User: How can a nanobody grip helices where greasy side chains lie among polar and charged ones, given that burying a polar group without a partner is costly? The target is a tetratricopeptide repeat family protein from Bacillaceae.

Target: MEKLDEPDVHFMLGMSYYQLGSLPHALSSLKRAVELNGDDVDARFQYGLCLAQLEQVDEALNEFRQVVEKDKNHADAFFNLGVAYAYKDQVQLALDSFNQALDIQPGHMLAANGKKTIENALK

Starting nanobody: QVQLQESGGGLVQAGGSLRLSCAASGTILLILNMGWYRQAPGKEREFVATIAVDDEKEYADSVKGRFTISRDNAKNTVYLQMNSLKPEDTAVYYCAVLMLGFTDRTYWGQGTQVTVSS

A model of the two together, with the target as the first chain:
């Protein structure tokens, strides 16, 4: 059935698995969605989040970079880049990413908290 | 990935003082809050004090005015100064750290016993 290979079907399945906490199944479905439509920013972002929850930080970072490359106004992706860089002890890149999220969305609470944690660590 | 090491517990007479310490190691860039909880025998764990990354502090009503929370950023250590101790303060005290992450998580220390004798 051609519908089983449509990127939106795989995205929906991935999101369902993700919300149920079935992260390996979510990862497989979201990966397939991104493979079938590499320009789908939402699917790529969710794939990055799934990788991050599975502690695959380098892979998550790569996906979040591709998200912001395609959508330069994706505040949540910049926040998650900041977290990924912080996990890798890349202090300035983390701070730059959190600042970019705040430039896009000044009320982004998670990015503001991220910025504060980095600034506090630098005191 | 963060590890917590508590110290400073012990036996003290009512009216006395103790200072608890909790040192955090590992991934420290993402610490959002550090705090203290306590659990007396047969009771649920209860909030004592917390200090946020912007130094905002919060205390349970039962310890307000007697306990002071503080942190040392260079050592990634949170302190609880406990003055005017009462037998009701007897409990295992747990350090807790809220980590900002892809999903926020609370990490707990192993606990340190505080016993306040009459």
């Amino acid at each position: 059935m051609e519908k089983l290979d449509e990127p939106d079907v795989h995205f929906m399945l991935g999101m369902s698995y993700y919300q149920l906490g079935s992260l390996p199944h979510a990862l497989s479905s979201l990966k397939r969605a991104v493979e079938l439509n590499g320009d789908d920013v939402d699917a790529r972002f969710q794939y990055g989040l799934c990788l991050a929850q599975l502690e695959q930080v380098d892979e998550a970072l790569n996906e979040f970079r591709q998200v912001v490359e395609k959508d330069k106004n994706h505040a949540d992706a910049f926040f998650n880049l900041g977290v990924a860089y912080a996990y890798k002890d890349q202090v300035q890149l983390a701070l730059d990413s959190f600042n970019q999220a705040l430039d896009i969305q000044p009320g982004h609470m998670l990015a503001a908290n991220g910025k504060k944690t980095i600034e506090n660590a630098l005191k | 990935q963060v590890q917590l090491q508590e110290s400073g517990g012990g036996l003290v007479q009512a009216g006395g003082s103790l200072r608890l310490s909790c040192a955090a190691s590992g991934t420290i860039l993402l610490i959002l809050n550090m705090g203290w909880y306590r659990q007396a025998p047969g009771k649920e764990r209860e909030f004592v004090a917390t200090i946020a990354v912007d130094d905002e502090k919060e205390y349970a009503d039962s310890v307000k005015g007697r306990f002071t929370i503080s942190r040392d950023n260079a050592k990634n250590t949170v302190y609880l100064q406990m003055n005017s101790l009462k037998p009701e303060d007897t409990a295992v005290y747990y350090c807790a750290v809220l980590m900002l992450g892809f999903t926020d998580r609370t990490y707990w220390g192993q606990g340190t016993q505080v016993t306040v004798s009459s």

Advisor: It has to match both shape and chemistry. The structures and binding outcomes here are all predictions, with no measured affinities behind them. Numbering is sequential along each chain, not an antibody scheme.

User: What do the nanobody edits L29F in CDR1 and D54G in CDR2 do?

Advisor: They are predicted to weaken binding. Leu29 rests against the target's Ala86, Val91 and Ile118, while Asp54 only grazes its Lys116. Phenylalanine may be too bulky, but the mutant has no reliable pose to show it.

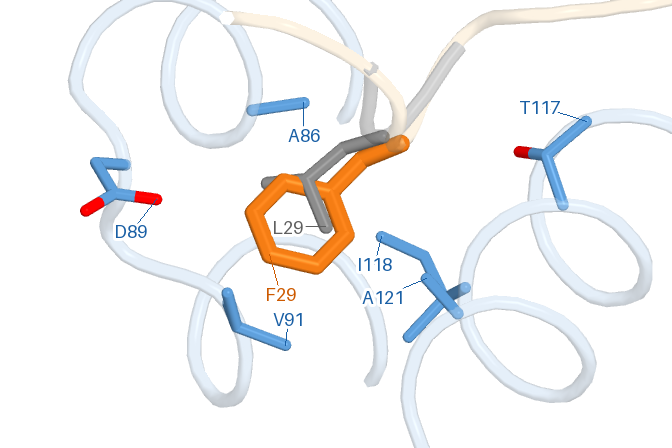
L29F near target Ala86, Val91 and Ile118, with the old side chain gray, the new orange and the target blue. In every panel, a dashed line is a polar contact in that particular model; some don't hold up in repeat predictions, and the text doesn't count them.

User: What about L29M, L30I and I31Y, all in CDR1?

Advisor: This mutant is predicted to diminish binding sharply. Leu30 lies against target Val83, Ala86 and Tyr87, and Ile31 skims Thr117. The new placement is uncertain; reshaping the adjacent leucines may spoil their fit.

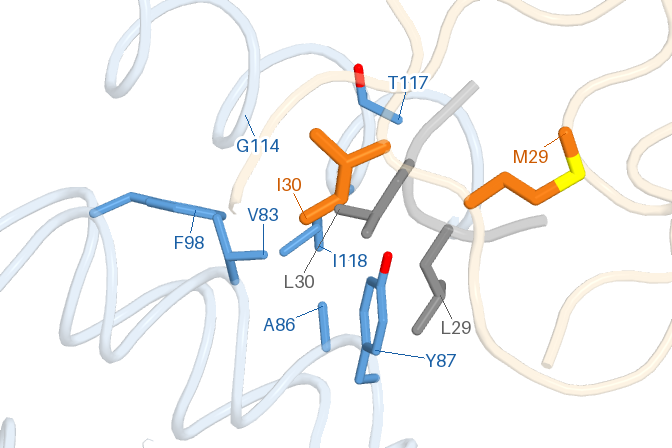
L30I and L29M near target Val83, Ala86 and Ile118.

User: And T27S with N33S, in the same loop?

Advisor: The pair is predicted to be helpful and enters the working design. Neither position steadily touches the target before or after, and the binder's Leu100 loses contact with target Asn113, so contacts don't explain the gain.

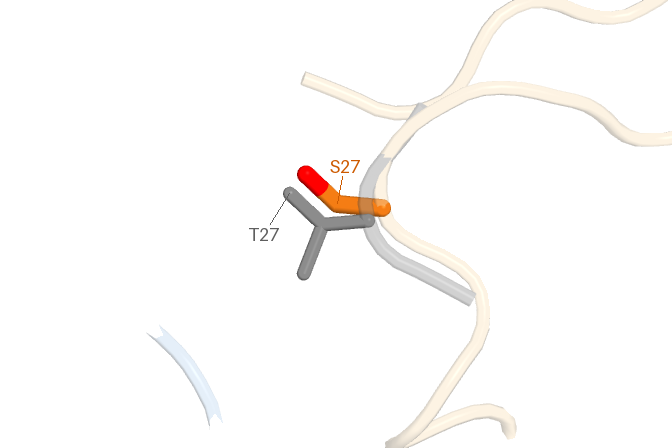
T27S, with no target residue close enough to draw.

User: How does L32K fare with E56R in CDR2?

Advisor: They are predicted to be harmful. Leu32 meets target Asn113 and Thr117; lysine keeps only Thr117. Arg56 brings positive charge near target Lys116, and repulsion may outweigh a new salt bridge between that lysine and the binder's Asp54.

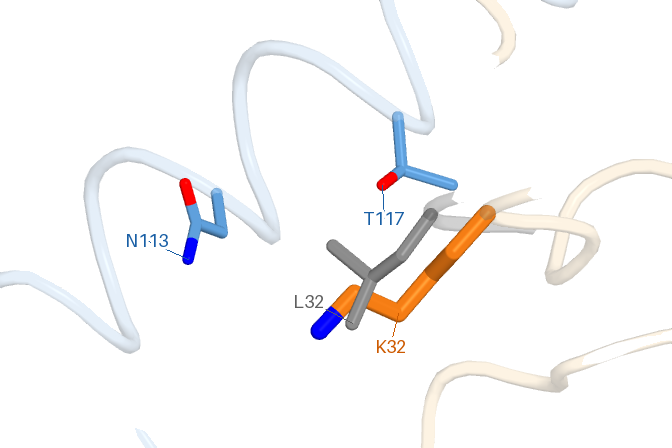
L32K beside target Asn113 and Thr117.

User: What about L32I, with L100D and T103W in CDR3?

Advisor: The combination is predicted to be very damaging, and no dependable pose emerges. Leu100 leans on target Phe79, where a carboxylate would plausibly shed water without compensation. Thr103 only brushes target Gln53.

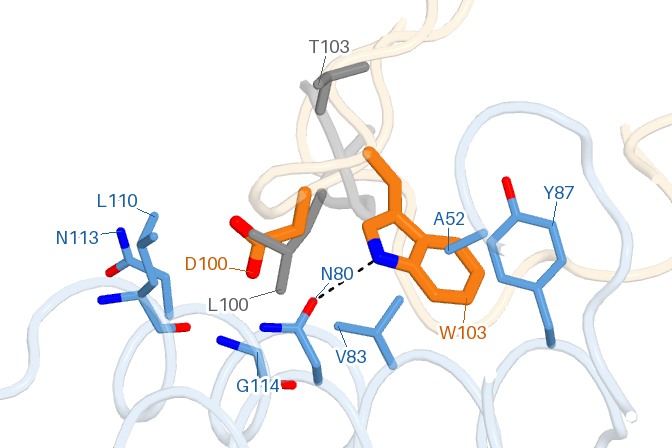
T103W and L100D, with target Tyr87, Leu110 and Asn113.

User: And L32T with G101W?

Advisor: Together they are predicted to diminish binding. Tryptophan reaches target Glu55 and Tyr87, where glycine offered little, but threonine hardly reaches Thr117. The binder's Leu29 also loses its backbone hydrogen bond to Thr117, so the bulk may shift neighbouring loops.

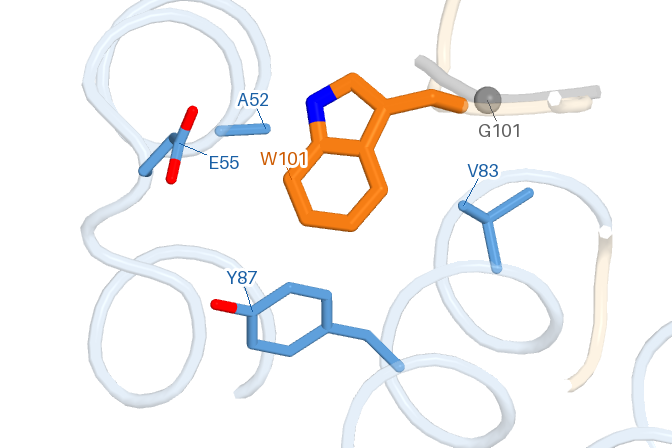
G101W near target Glu55 and Tyr87.

User: What happens with L29S and, in CDR2, V53N?

Advisor: This mutant is predicted to weaken binding greatly and cannot be placed reliably. Val53 sits against target Lys116, Thr117 and Asn120. Serine at 29 probably leaves target Ala86 and Val91 poorly covered, though either edit could be responsible.

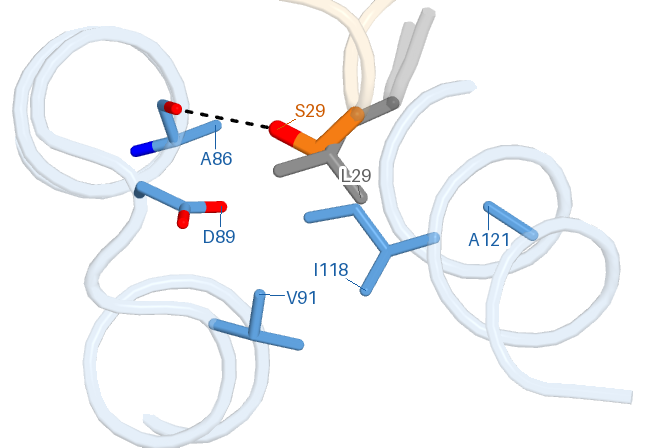
L29S near target Ala86 and Val91.

User: How about I31V and F102K?

Advisor: They are predicted to be highly damaging. Phe102 in CDR3 nestles among target Ala52, Asn80, Val83, Ala84 and Tyr87, whereas Ile31 is peripheral. The pose is unresolved, but burying lysine's charge there is a plausible cost.

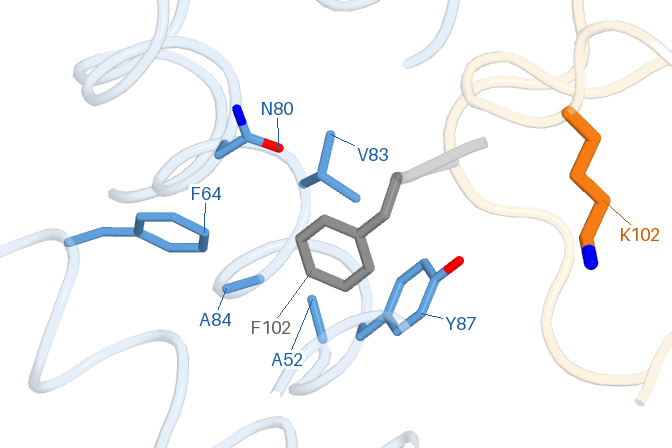
F102K laid onto the earlier design's pose, near target Asn80, Val83 and Tyr87.

User: And L32S with L100F?

Advisor: The pair is predicted to diminish binding steeply, leaving no trustworthy pose. Serine may give up Leu32's contact with target Asn113 and Thr117, and a rigid ring may not fit Leu100's place beside target Phe79.

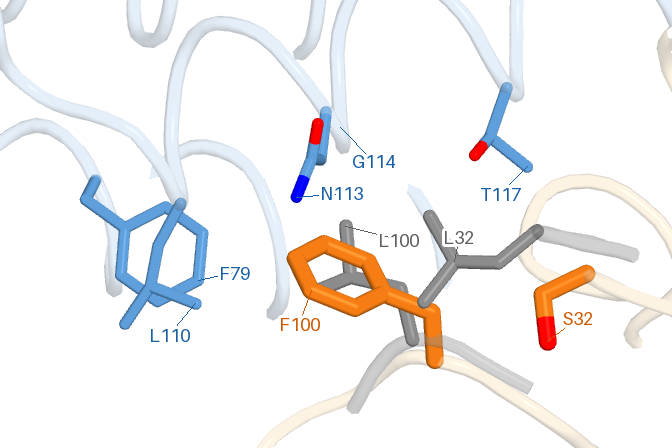
L100F and L32S near target Phe79, Asn113 and Thr117.

User: What do L30I and L100M do?

Advisor: They are predicted to be very harmful. The leucines cover target Ala86, Tyr87 and Phe79. Both replacements stay hydrophobic, suggesting that shape matters, although the mutant's own contacts are uncertain.

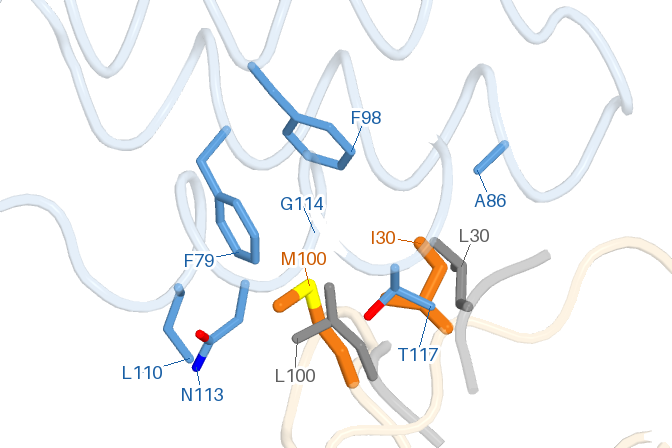
L30I and L100M near target Phe79, Ala86 and Phe98.

User: What about V53S with F102Q?

Advisor: This pair is predicted to strengthen binding and joins the working design. Ser53 trades valine's packing for a hydrogen bond to target Asn120. Gln102 gives up the ring's contacts, meets target Leu49 and hydrogen-bonds to Asn80. The binder's Ser27 also engages target Tyr87. Uncharged polar groups seem welcome where they reach a partner, though neither edit is isolated.

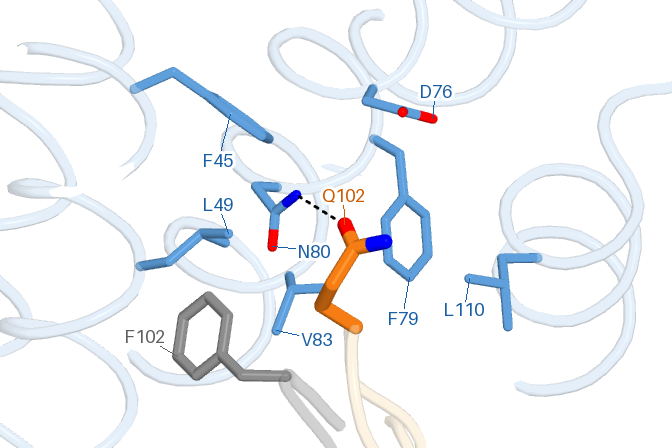
F102Q near target Leu49 and Asn80.

User: How do L30V, I31R and L100I fare?

Advisor: They are predicted to weaken binding severely, with no credible pose. Leu30 now also reaches target Phe98 and Ile118, and Leu100 meets Phe79 and Asn113. Side chains branching nearer the backbone may fit neither site; Arg31's effect is unclear.

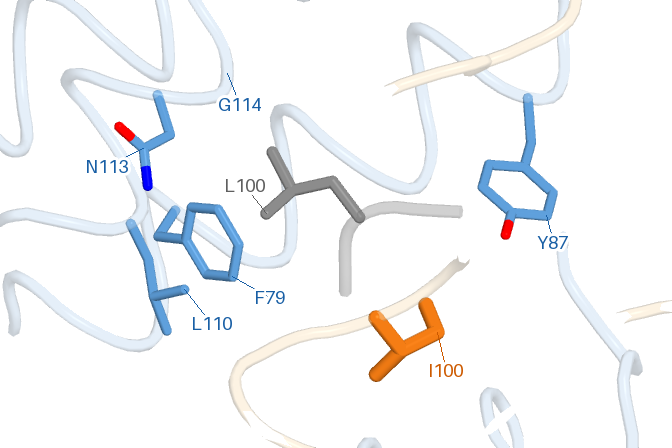
L100I laid onto the earlier design's pose, near target Phe79 and Asn113.

User: And S27D, with G101S and R105Y in CDR3?

Advisor: The set is predicted to be strongly damaging. Ser27 hydrogen-bonds to target Tyr87's backbone, Gly101 makes only light contact, and Arg105 forms a salt bridge with target Glu55. The new pose is doubtful, but tyrosine cannot replace that charge pairing.

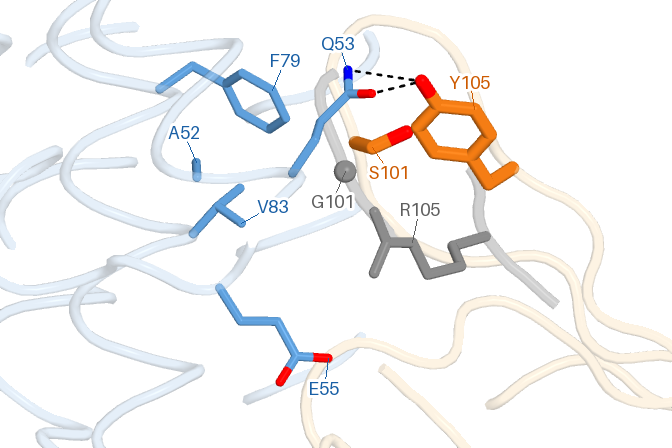
R105Y and G101S near target Gln53, Glu55 and Val83.

User: What about D54N and L100W?

Advisor: This mutant is predicted to diminish binding drastically and has no settled placement. Asp54 only skims target Lys116 and Asn120, so crowding by tryptophan near target Asn113 seems the likelier cause.

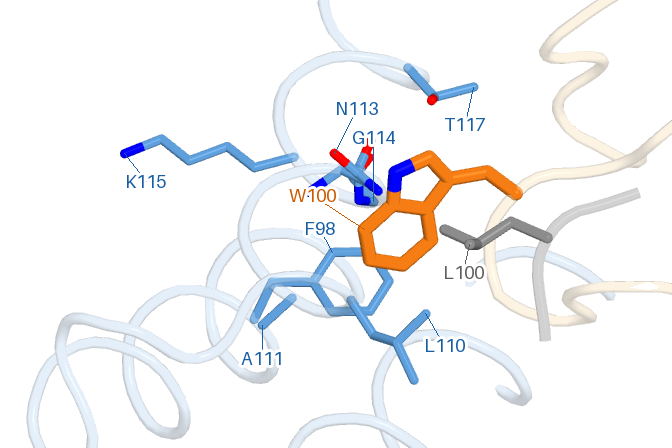
L100W laid onto the earlier design's pose, near target Leu110, Asn113 and Gly114.

User: And L30F with D54E?

Advisor: They are predicted to be very harmful. Glutamate keeps the charge at a marginal contact, while phenylalanine may overfill Leu30's space between target Val83, Phe98 and Ile118. No reliable pose confirms this.

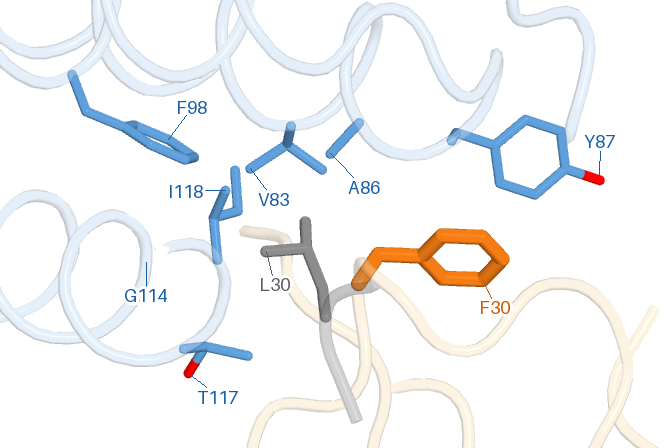
L30F among target Val83, Phe98 and Ile118.

User: What do L32E, G101E and T103I do?

Advisor: They are predicted to boost binding, and the working design takes them all. Glu101 lies along target Val83 and Tyr87 and hydrogen-bonds to the tyrosine, where glycine made little contact. Ile103 meets target Tyr18 and Gln53, which threonine did not hold. Position 32 only grazes target Thr117 before and after. The added CDR3 contacts plausibly explain the gain, but the credit cannot be divided.

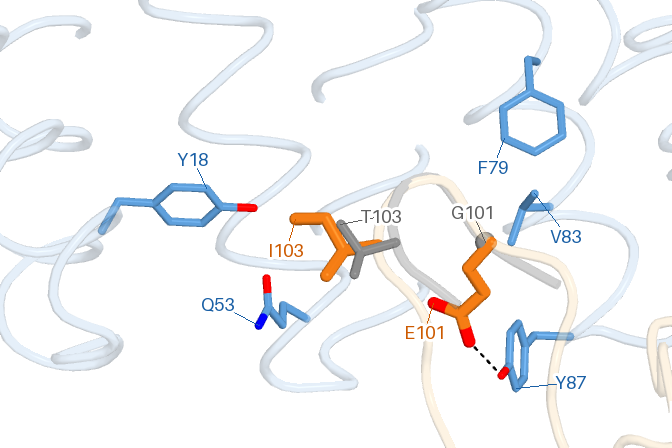
G101E and T103I near target Tyr18, Gln53, Val83 and Tyr87.

User: How about E101I with Q102T?

Advisor: The pair is predicted to weaken binding greatly, and its pose is uncertain. Isoleucine cannot keep Glu101's hydrogen bond to target Tyr87, and threonine is probably too short to reach target Asn80 as Gln102 does.

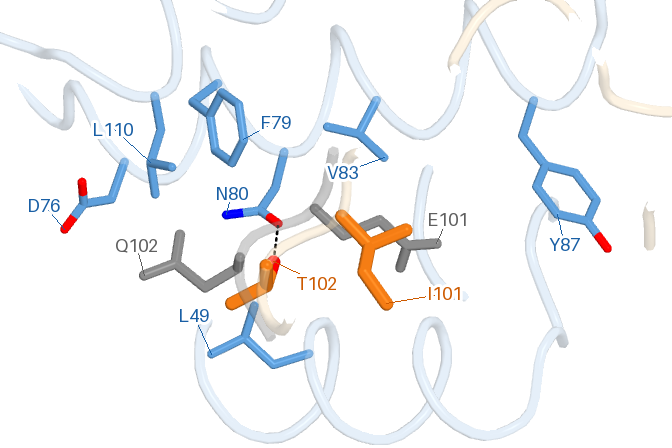
Q102T and E101I near target Leu49, Asn80 and Tyr87.

User: Which design comes out best?

Advisor: The one carrying T27S, L32E, N33S, V53S, G101E, F102Q and T103I. It is predicted to bind far more strongly than the start, with moderate confidence in the modelled interface.

Final nanobody: QVQLQESGGGLVQAGGSLRLSCAASGSILLIESMGWYRQAPGKEREFVATIASDDEKEYADSVKGRFTISRDNAKNTVYLQMNSLKPEDTAVYYCAVLMLEQIDRTYWGQGTQVTVSS

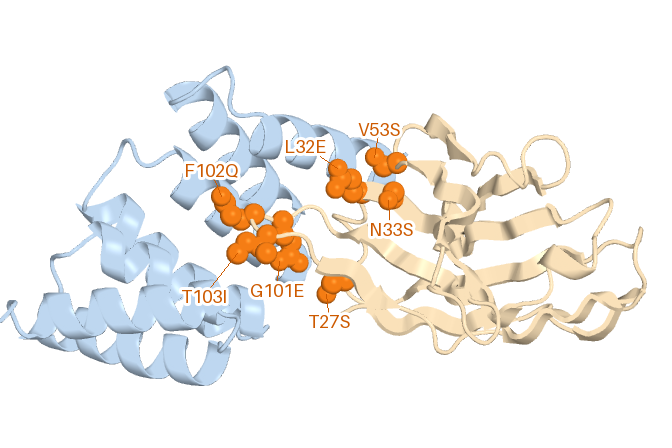
The final complex, target pale blue and binder pale orange, with side chains that differ from the start as orange spheres.

User: What does this target want from a binder?

Advisor: The predictions favor leucines at binder positions 29, 30 and 100. Leu29 covers target Ala86 and Val91, Leu30 fits among Val83, Phe98 and Ile118, and Leu100 meets Phe79, Asn113 and Gly114. Every mutant replacing one fares worse, even with a hydrophobic substitute, though always alongside other edits.

Around them, the predictions favor polar groups with partners on the target: Ser27 and Glu101 with Tyr87, Gln102 with Asn80, Arg105 with Glu55, and a small serine at 53 beside Asn120. Hydrophobic Ile103 extends the interface to target Tyr18 and Gln53.

They disfavor reshaping the leucines, lysine or a short threonine at 102, positive charge near target Lys116, and losing the salt bridge to Glu55, although each of these is inferred from combined edits.